The target is a bacterial DUF4143 domain-containing protein. Its site is mostly helical: a leucine-rich hydrophobic surface bordered by polar and charged side chains, some of them on loops.

Target sequence: MERHDISHPKALTDCVDHSLVSSVSSGILTNTGHLLENLVFTALRRLCPDISYYRTRGGREVDFIVTLRGRSRMLVQACESLAEPQTRKREISALSEAMEEQGLTDGTIVTRNEDERLETPGGVINILPAWRFLLELPESAE

Starting minibinder, 63 residues: DDEKAGDAFLNVMYFIVYAEKKYSKEELLKKAEQKVKEFNEKYGFSEESLKIIDKKIRIFIFN

Folding the sequences together gives this model.
């Protein structure tokens, strides 16, 4: 079982830029996958400081591995859209591999608007729209 | 409808995350609440949805 100690995700570092903040502040919701990943990271970080980037033995990456208080460990991908078939396969394959390595039967992909429950041989992958994921998070570290 | 309320909430959450260094928390809350009001005027949300959105926005800003 391998989990890399990465202090913060690279994609989130790239997304936290003042010029990007100005674009989002103007109210334009463009297709910006890095912005969704940063939104999910920011929400999770406020609940759990032990958020990490995960890389499988096969070199595949999952955006977040996190443990929320009172809950089991979570693997979370952030992906604006799974409409493109190769993107969908890549995200699902990476998450499935990570679930197997971590001994988890659940994994989550946070998307802009997609809502789907995938049953795989290794467990359930929950594809959630970002608004629902954010609403389902605990309200505080309580 | 629920999808429109969810999309509005997500829009406001993006604003909060990417504007939080620009404004005080009080200013950020005021602006976020105004954005929710504007979305509600355009799309018409249920009172239950508005309560949930307003609560989550407040919690997210102030932690």
């Amino acid at each position: 079982m391998e989990r890399h100690d990465i202090s913060h995700p690279k994609a989130l570092t790239d997304c936290v830029d003042h010029s990007l903040v100005s674009s989002v502040s103007s109210g334009i919701l463009t297709n910006t996958g890095h912005l969704l990943e940063n939104l999910v990271f920011t929400a999770l970080r406020r609940l759990c400081p032990d958020i990490s980037y995960y890389r499988t033995r096969g070199g595949r990456e999952v955006d977040f591995i996190v443990t929320l208080r009172g809950r089991s460990r979570m693997l979370v991908q952030a992906c604006e859209s799974l409409a493109e078939p190769q993107t969908r396969k890549r995200e699902i394959s990476a998450l499935s591999e990570a679930m197997e390595e971590q001994g988890l039967t659940d994994g989550t992909i946070v998307t802009r608007n997609e809502d789907e429950r995938l049953e795989t041989p290794g467990g359930v992958i929950n594809i959630l729209p970002a608004w629902r994921f954010l609403l389902e998070l605990p309200e505080s570290a309580e | 409808d629920d999808e429109k309320a969810g999309d509005a909430f997500l829009n406001v959450m993006y604003f909060i995350v990417y504007a939080e260094k620009k404004y005080s928390k009080e200013e950020l809350l005021k602006k976020a609440e105004q954005k929710v009001k504007e979305f509600n005027e355009k799309y018409g949300f249920s009172e239950e949805s508005l309560k949930i959105i307003d609560k989550k926005i407040r919690i997210f800003i102030f932690n």

All structures and effects here were computed, with each outcome resting on a prediction of the interface and none on a measurement. At the start, binder helix 1 lay across target L35, L39 and L134, while helix 3 met target R46, L135 and E139. Below, target residues are labelled as such, and all others belong to the binder.

The first step, M13V, came out behind the starting design in the prediction. In helix 1, both methionine and valine touched target L39 and L134, so the shorter, branched side chain probably filled the same space less well.

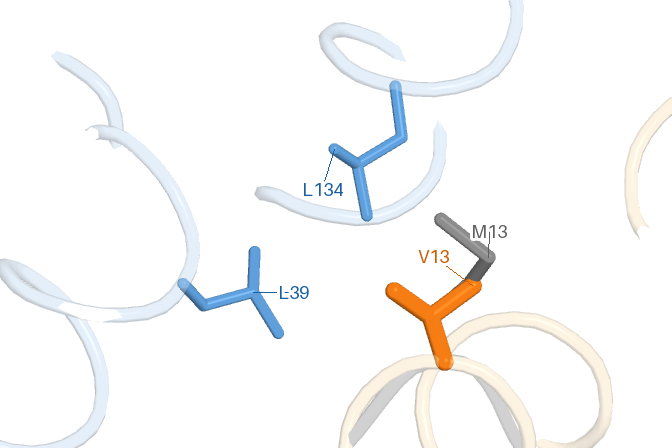
M13V beside target L39 and L134, with the old side chain gray, the new one orange and target residues blue. Here and below, any dashes link polar atoms that lie close in one sampled model; a bond that most other predictions lack is treated as absent in the text.

Y18K left predicted affinity about the same and was not kept. This helix 1 tyrosine had rested against target V21, V24, L35 and N38, hydrogen bonding to the last two. Lysine retained only the packing against target L35, suggesting that the other contacts were worth less than they looked.

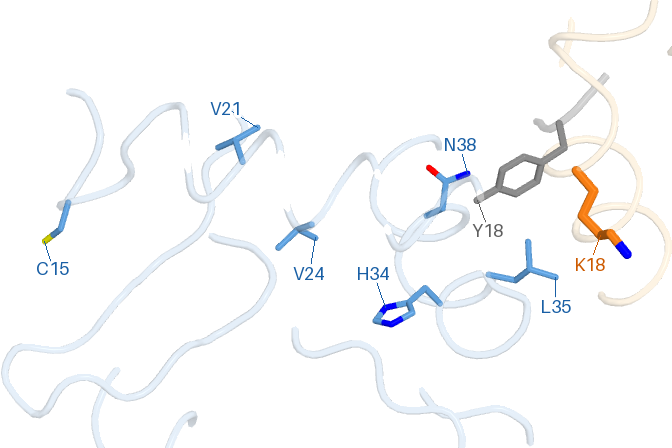
Y18K with target V21, V24, L35 and N38.

With D7Q, predicted affinity rose, and this became the working design. The aspartate, early in helix 1, had only grazed target W131, whereas glutamine hydrogen bonded to target N113. Its extra length may have brought that loop within reach.

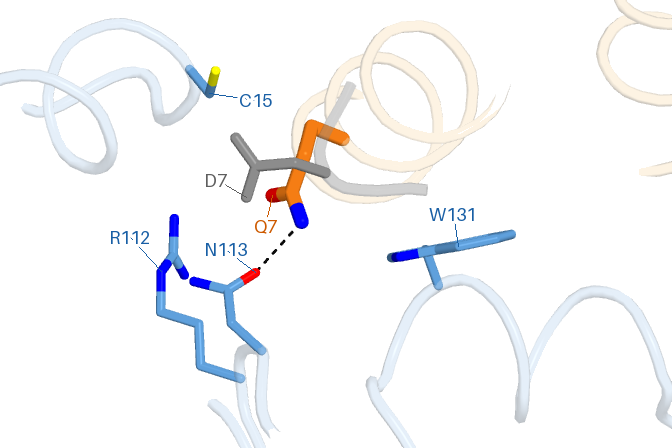
D7Q near target R112, N113 and W131.

I59W, in helix 3, scored above the working design and was carried forward. Isoleucine had contacted only target E139. In a shifted pose, tryptophan lay against target R46 as well and hydrogen bonded to the target E139 backbone. An indole offers both a broad face and an NH donor, which plausibly outweighed the loss of K56's bond to the target L135 backbone.

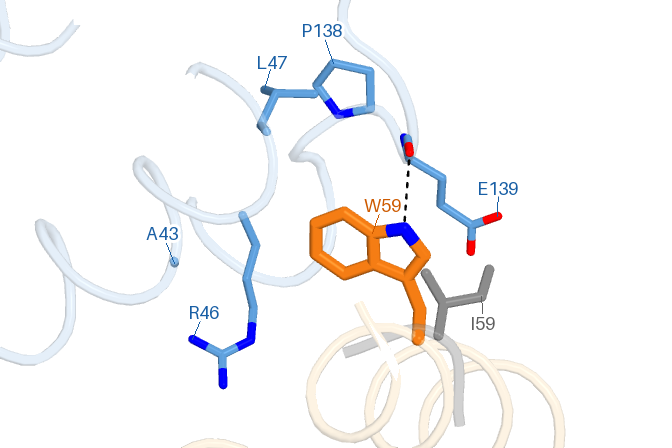
I59W among target R46, L47, P138 and E139.

The charge reversal E20R made little difference to the prediction, so glutamate stayed. A salt bridge from helix 1 to target R46 gave way to two neighboring positive charges. The pose moved and F9 gained contact with target W131, which may have compensated, or the bridge may simply have contributed little.

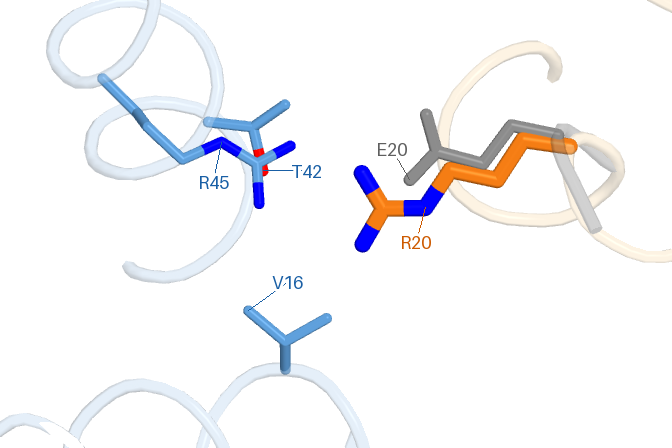
E20R with target V16, T42 and R45.

Y14F+W59F scored level with the working design and was set aside. At position 14 in helix 1, phenylalanine kept the packing against target L35, L36 and L39. At 59, it traded target R46 for target L47 and lost the backbone bond, while K56 recovered its bond to target L135. Opposing effects could have cancelled.

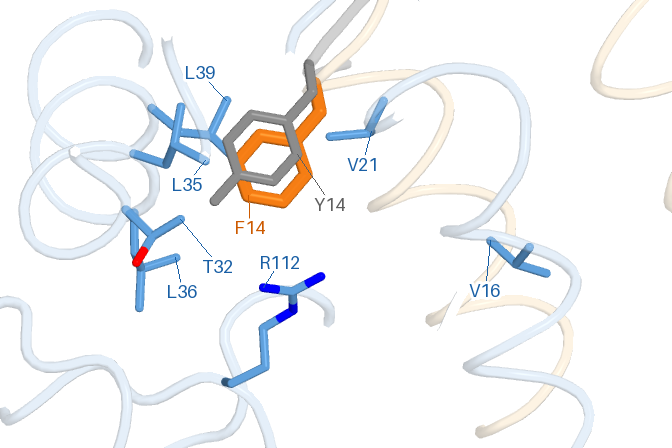
Y14F near target L35, L36 and L39.

After E3Q, predicted affinity was essentially unchanged, and the mutation was dropped. Either side chain, at the tip of helix 1, merely brushed target W131.

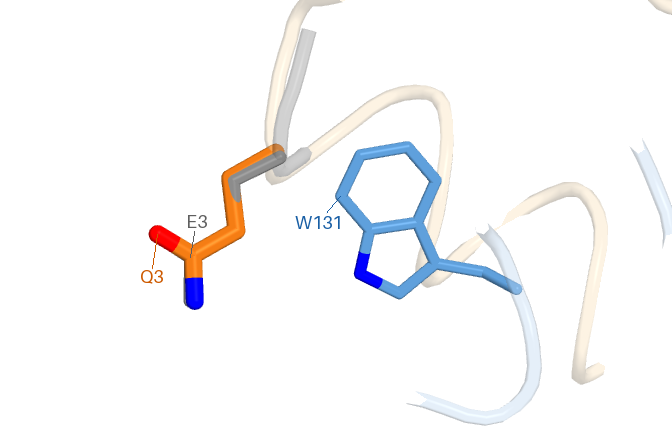
E3Q beside target W131.

F9Y+W59R came out behind in the prediction. Tyrosine at 9, in helix 1, still contacted target L134 and L135. Arginine at 59 stayed against target E139 but lost the backbone bond and the packing on target R46. That loss is a plausible cause, although the pair did not separate the two mutations.

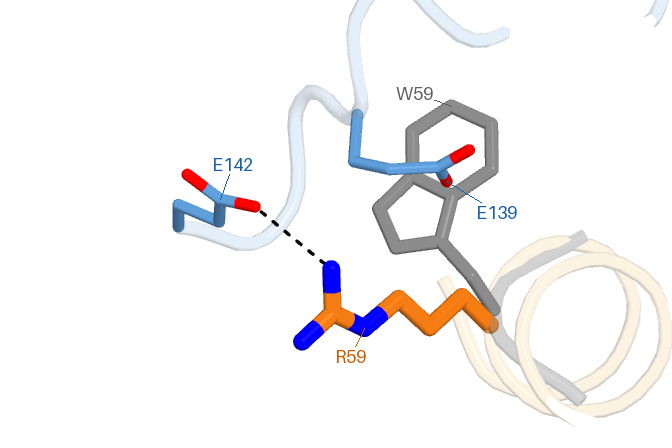
W59R with target E139 and E142.

With F9D+F60Y, predicted affinity fell sharply. The binder could no longer be placed reliably, so there were no new contacts to read. F9 had sat on target L134 and L135, and F60, in helix 3, on target T42, A43 and R46. Burying a carboxylate against leucines is generally costly, which makes F9D the likelier suspect.

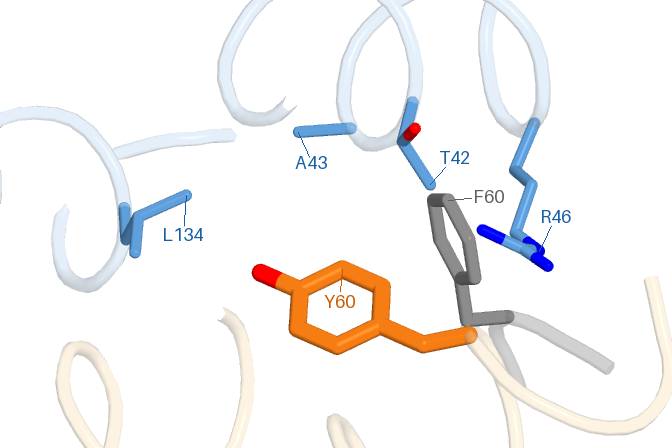
F60Y with target T42, A43, R46 and L134.

V17Y+F60Y came out ahead in the prediction, and both mutations joined the working design. In helix 1, valine had touched only target T42, while tyrosine also reached target N38 and L39. Y60 kept its hold on target A43 and R46 and added a hydrogen bond to the target L134 backbone. Either could have supplied the gain, and the tolerance of Y60 here pointed further toward F9D in the previous step.

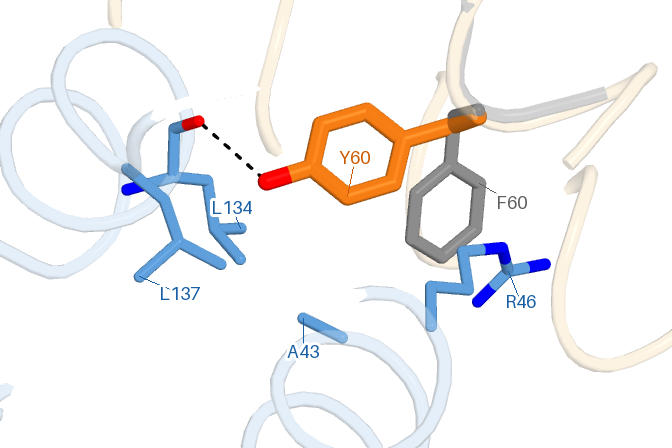
F60Y with target A43, R46, L134 and L137.

L10I+K35L scored far below the working design. In helix 1, isoleucine touched target L39, A130, W131 and L134, where leucine had touched only target A130. Binder position 35, in helix 2, went from no stable contact to skimming target V21. The pose shifted, but the contacts did not explain the drop.

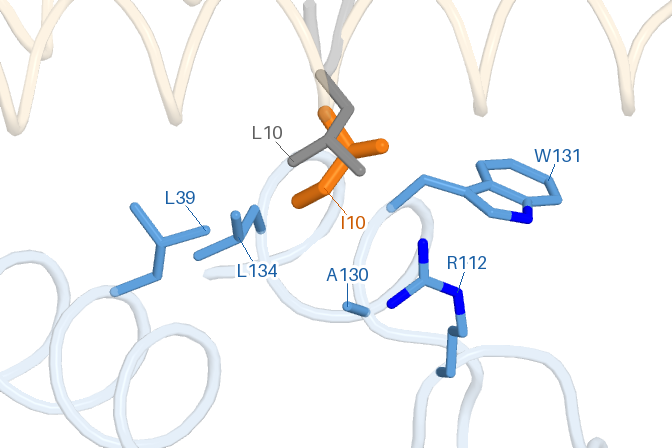
L10I among target L39, A130, W131 and L134.

Predicted affinity increased with Y14I+I52R, and the pair was kept. Position 14 gave up target L29 and L39 but held target L35, which Y17 now reached too. In helix 3, R52 settled against target L135, which isoleucine had hardly met. Arginine's long aliphatic stem may have helped, as may the room freed at 14, but neither was tested alone.

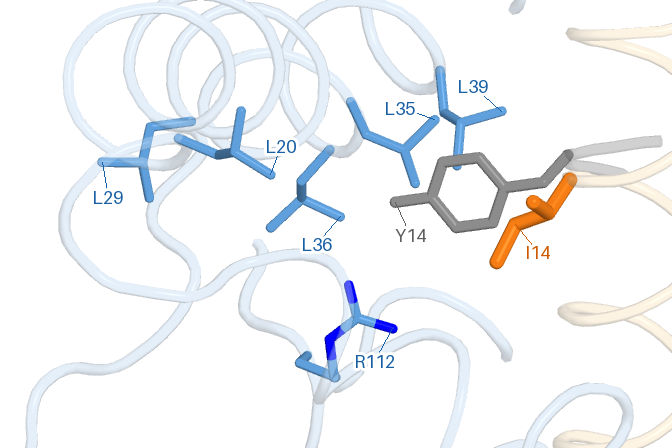
Y14I near target L29, L35, L36 and L39.

Q7I+Y60E was expected to hurt binding badly. Isoleucine exchanged the hydrogen bond to target N113 for contact with target W131. Glutamate formed a salt bridge with target R46 but lost the ring's packing on target T42, A43 and R46, along with the hydrogen bond Y60 had by then made to target T42. The new charge pair apparently could not cover the combined losses.

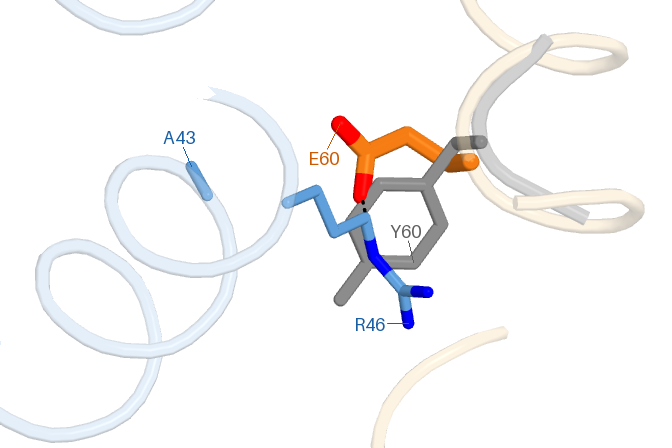
Y60E beside target A43 and R46.

With F9Q, predicted affinity decreased. Glutamine still touched target L135 but replaced the packing on target L134 with a backbone hydrogen bond. As the pose shifted, Q7, L10 and I14 each lost a contact, suggesting that the phenyl ring helped seat helix 1.

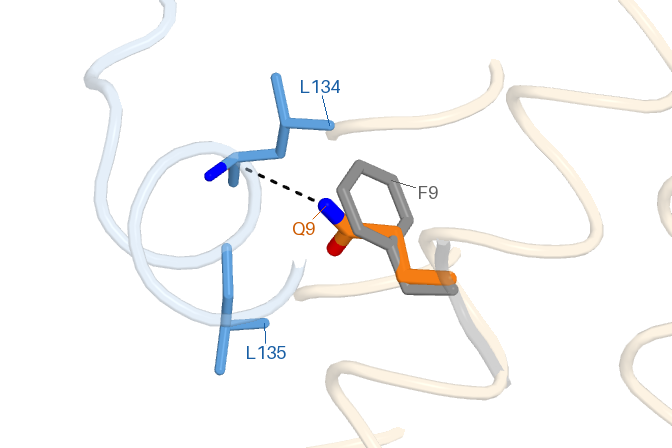
F9Q beside target L134 and L135.

F9A+L10R came out far behind in the prediction and gave no trustworthy pose. It removed the ring from target L134 and L135 and put a charge where leucine had met target A130 and W131. Either change could have spoiled this hydrophobic patch.

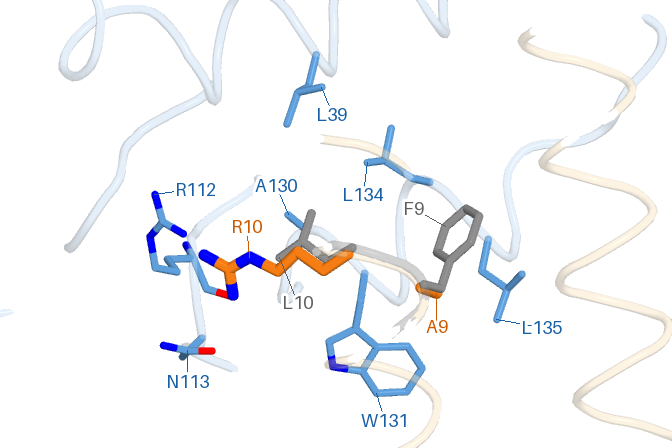
F9A+L10R with target A130, W131, L134 and L135.

Y60L scored below the working design. Leucine preserved the packing and main-chain bond with target R46 but lost target T42 and A43. Hydrophobicity alone seemed a poor substitute for the ring's reach.

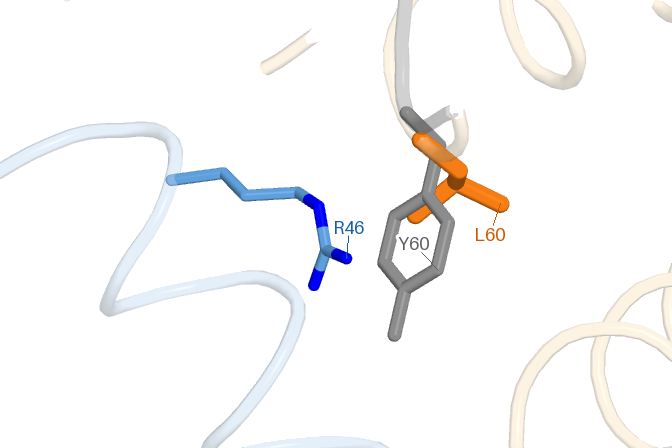
Y60L beside target R46.

Predicted affinity fell with W59F, so tryptophan stayed. Phenylalanine contacted target R46, L47 and E139 but, lacking the indole NH, made no bond to the target E139 backbone. Q7 also lost target N113 as the pose moved. These losses may explain the result, though the same mutation had been neutral alongside Y14F in an earlier background.

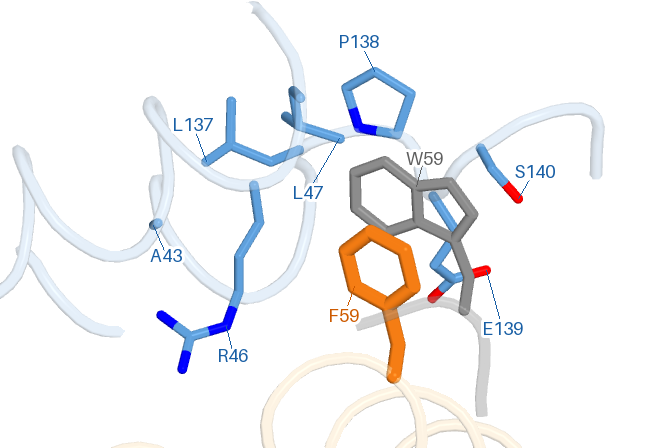
W59F among target R46, L47 and E139.

The best design overall was D7Q+Y14I+V17Y+I52R+I59W+F60Y, which scored far above the start and had a confidently predicted interface.

Final sequence: DDEKAGQAFLNVMIFIYYAEKKYSKEELLKKAEQKVKEFNEKYGFSEESLKRIDKKIRWYIFN

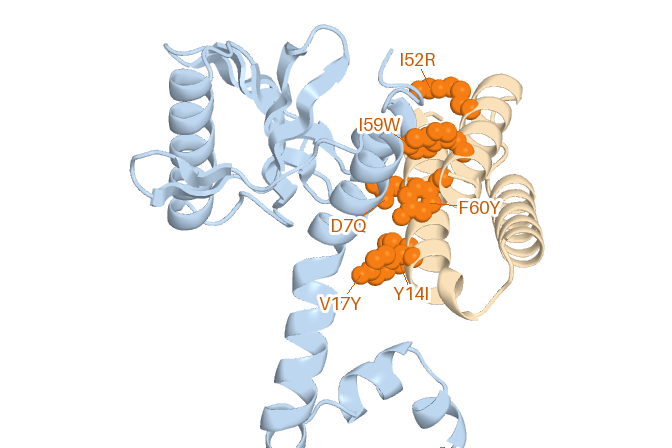
The final complex, with the target pale blue, the binder pale orange and side chains that differ from the start as orange spheres.

For this target, the predictions favored a hydrophobic face on helix 1, with phenylalanine at 9 against target L134 and L135 and leucine at 10 against target A130 and W131. Beside it, they favored glutamine at 7, within hydrogen bonding reach of target N113. On helix 3, they preferred two aromatics around target R46: tryptophan at 59, bonding to the target E139 backbone, and tyrosine at 60, reaching target T42 and A43. Y17 and I14 near target L35, and R52 on target L135, were also favored, though only as members of pairs.

The predictions argued against polar or charged residues at 9, shortening M13 to valine, and giving up the ring at 60. Replacing L10 or putting arginine at 59 also fared poorly, each time in combination with another mutation. Positions 3, 18 and 20 each tolerated the one substitution tried there.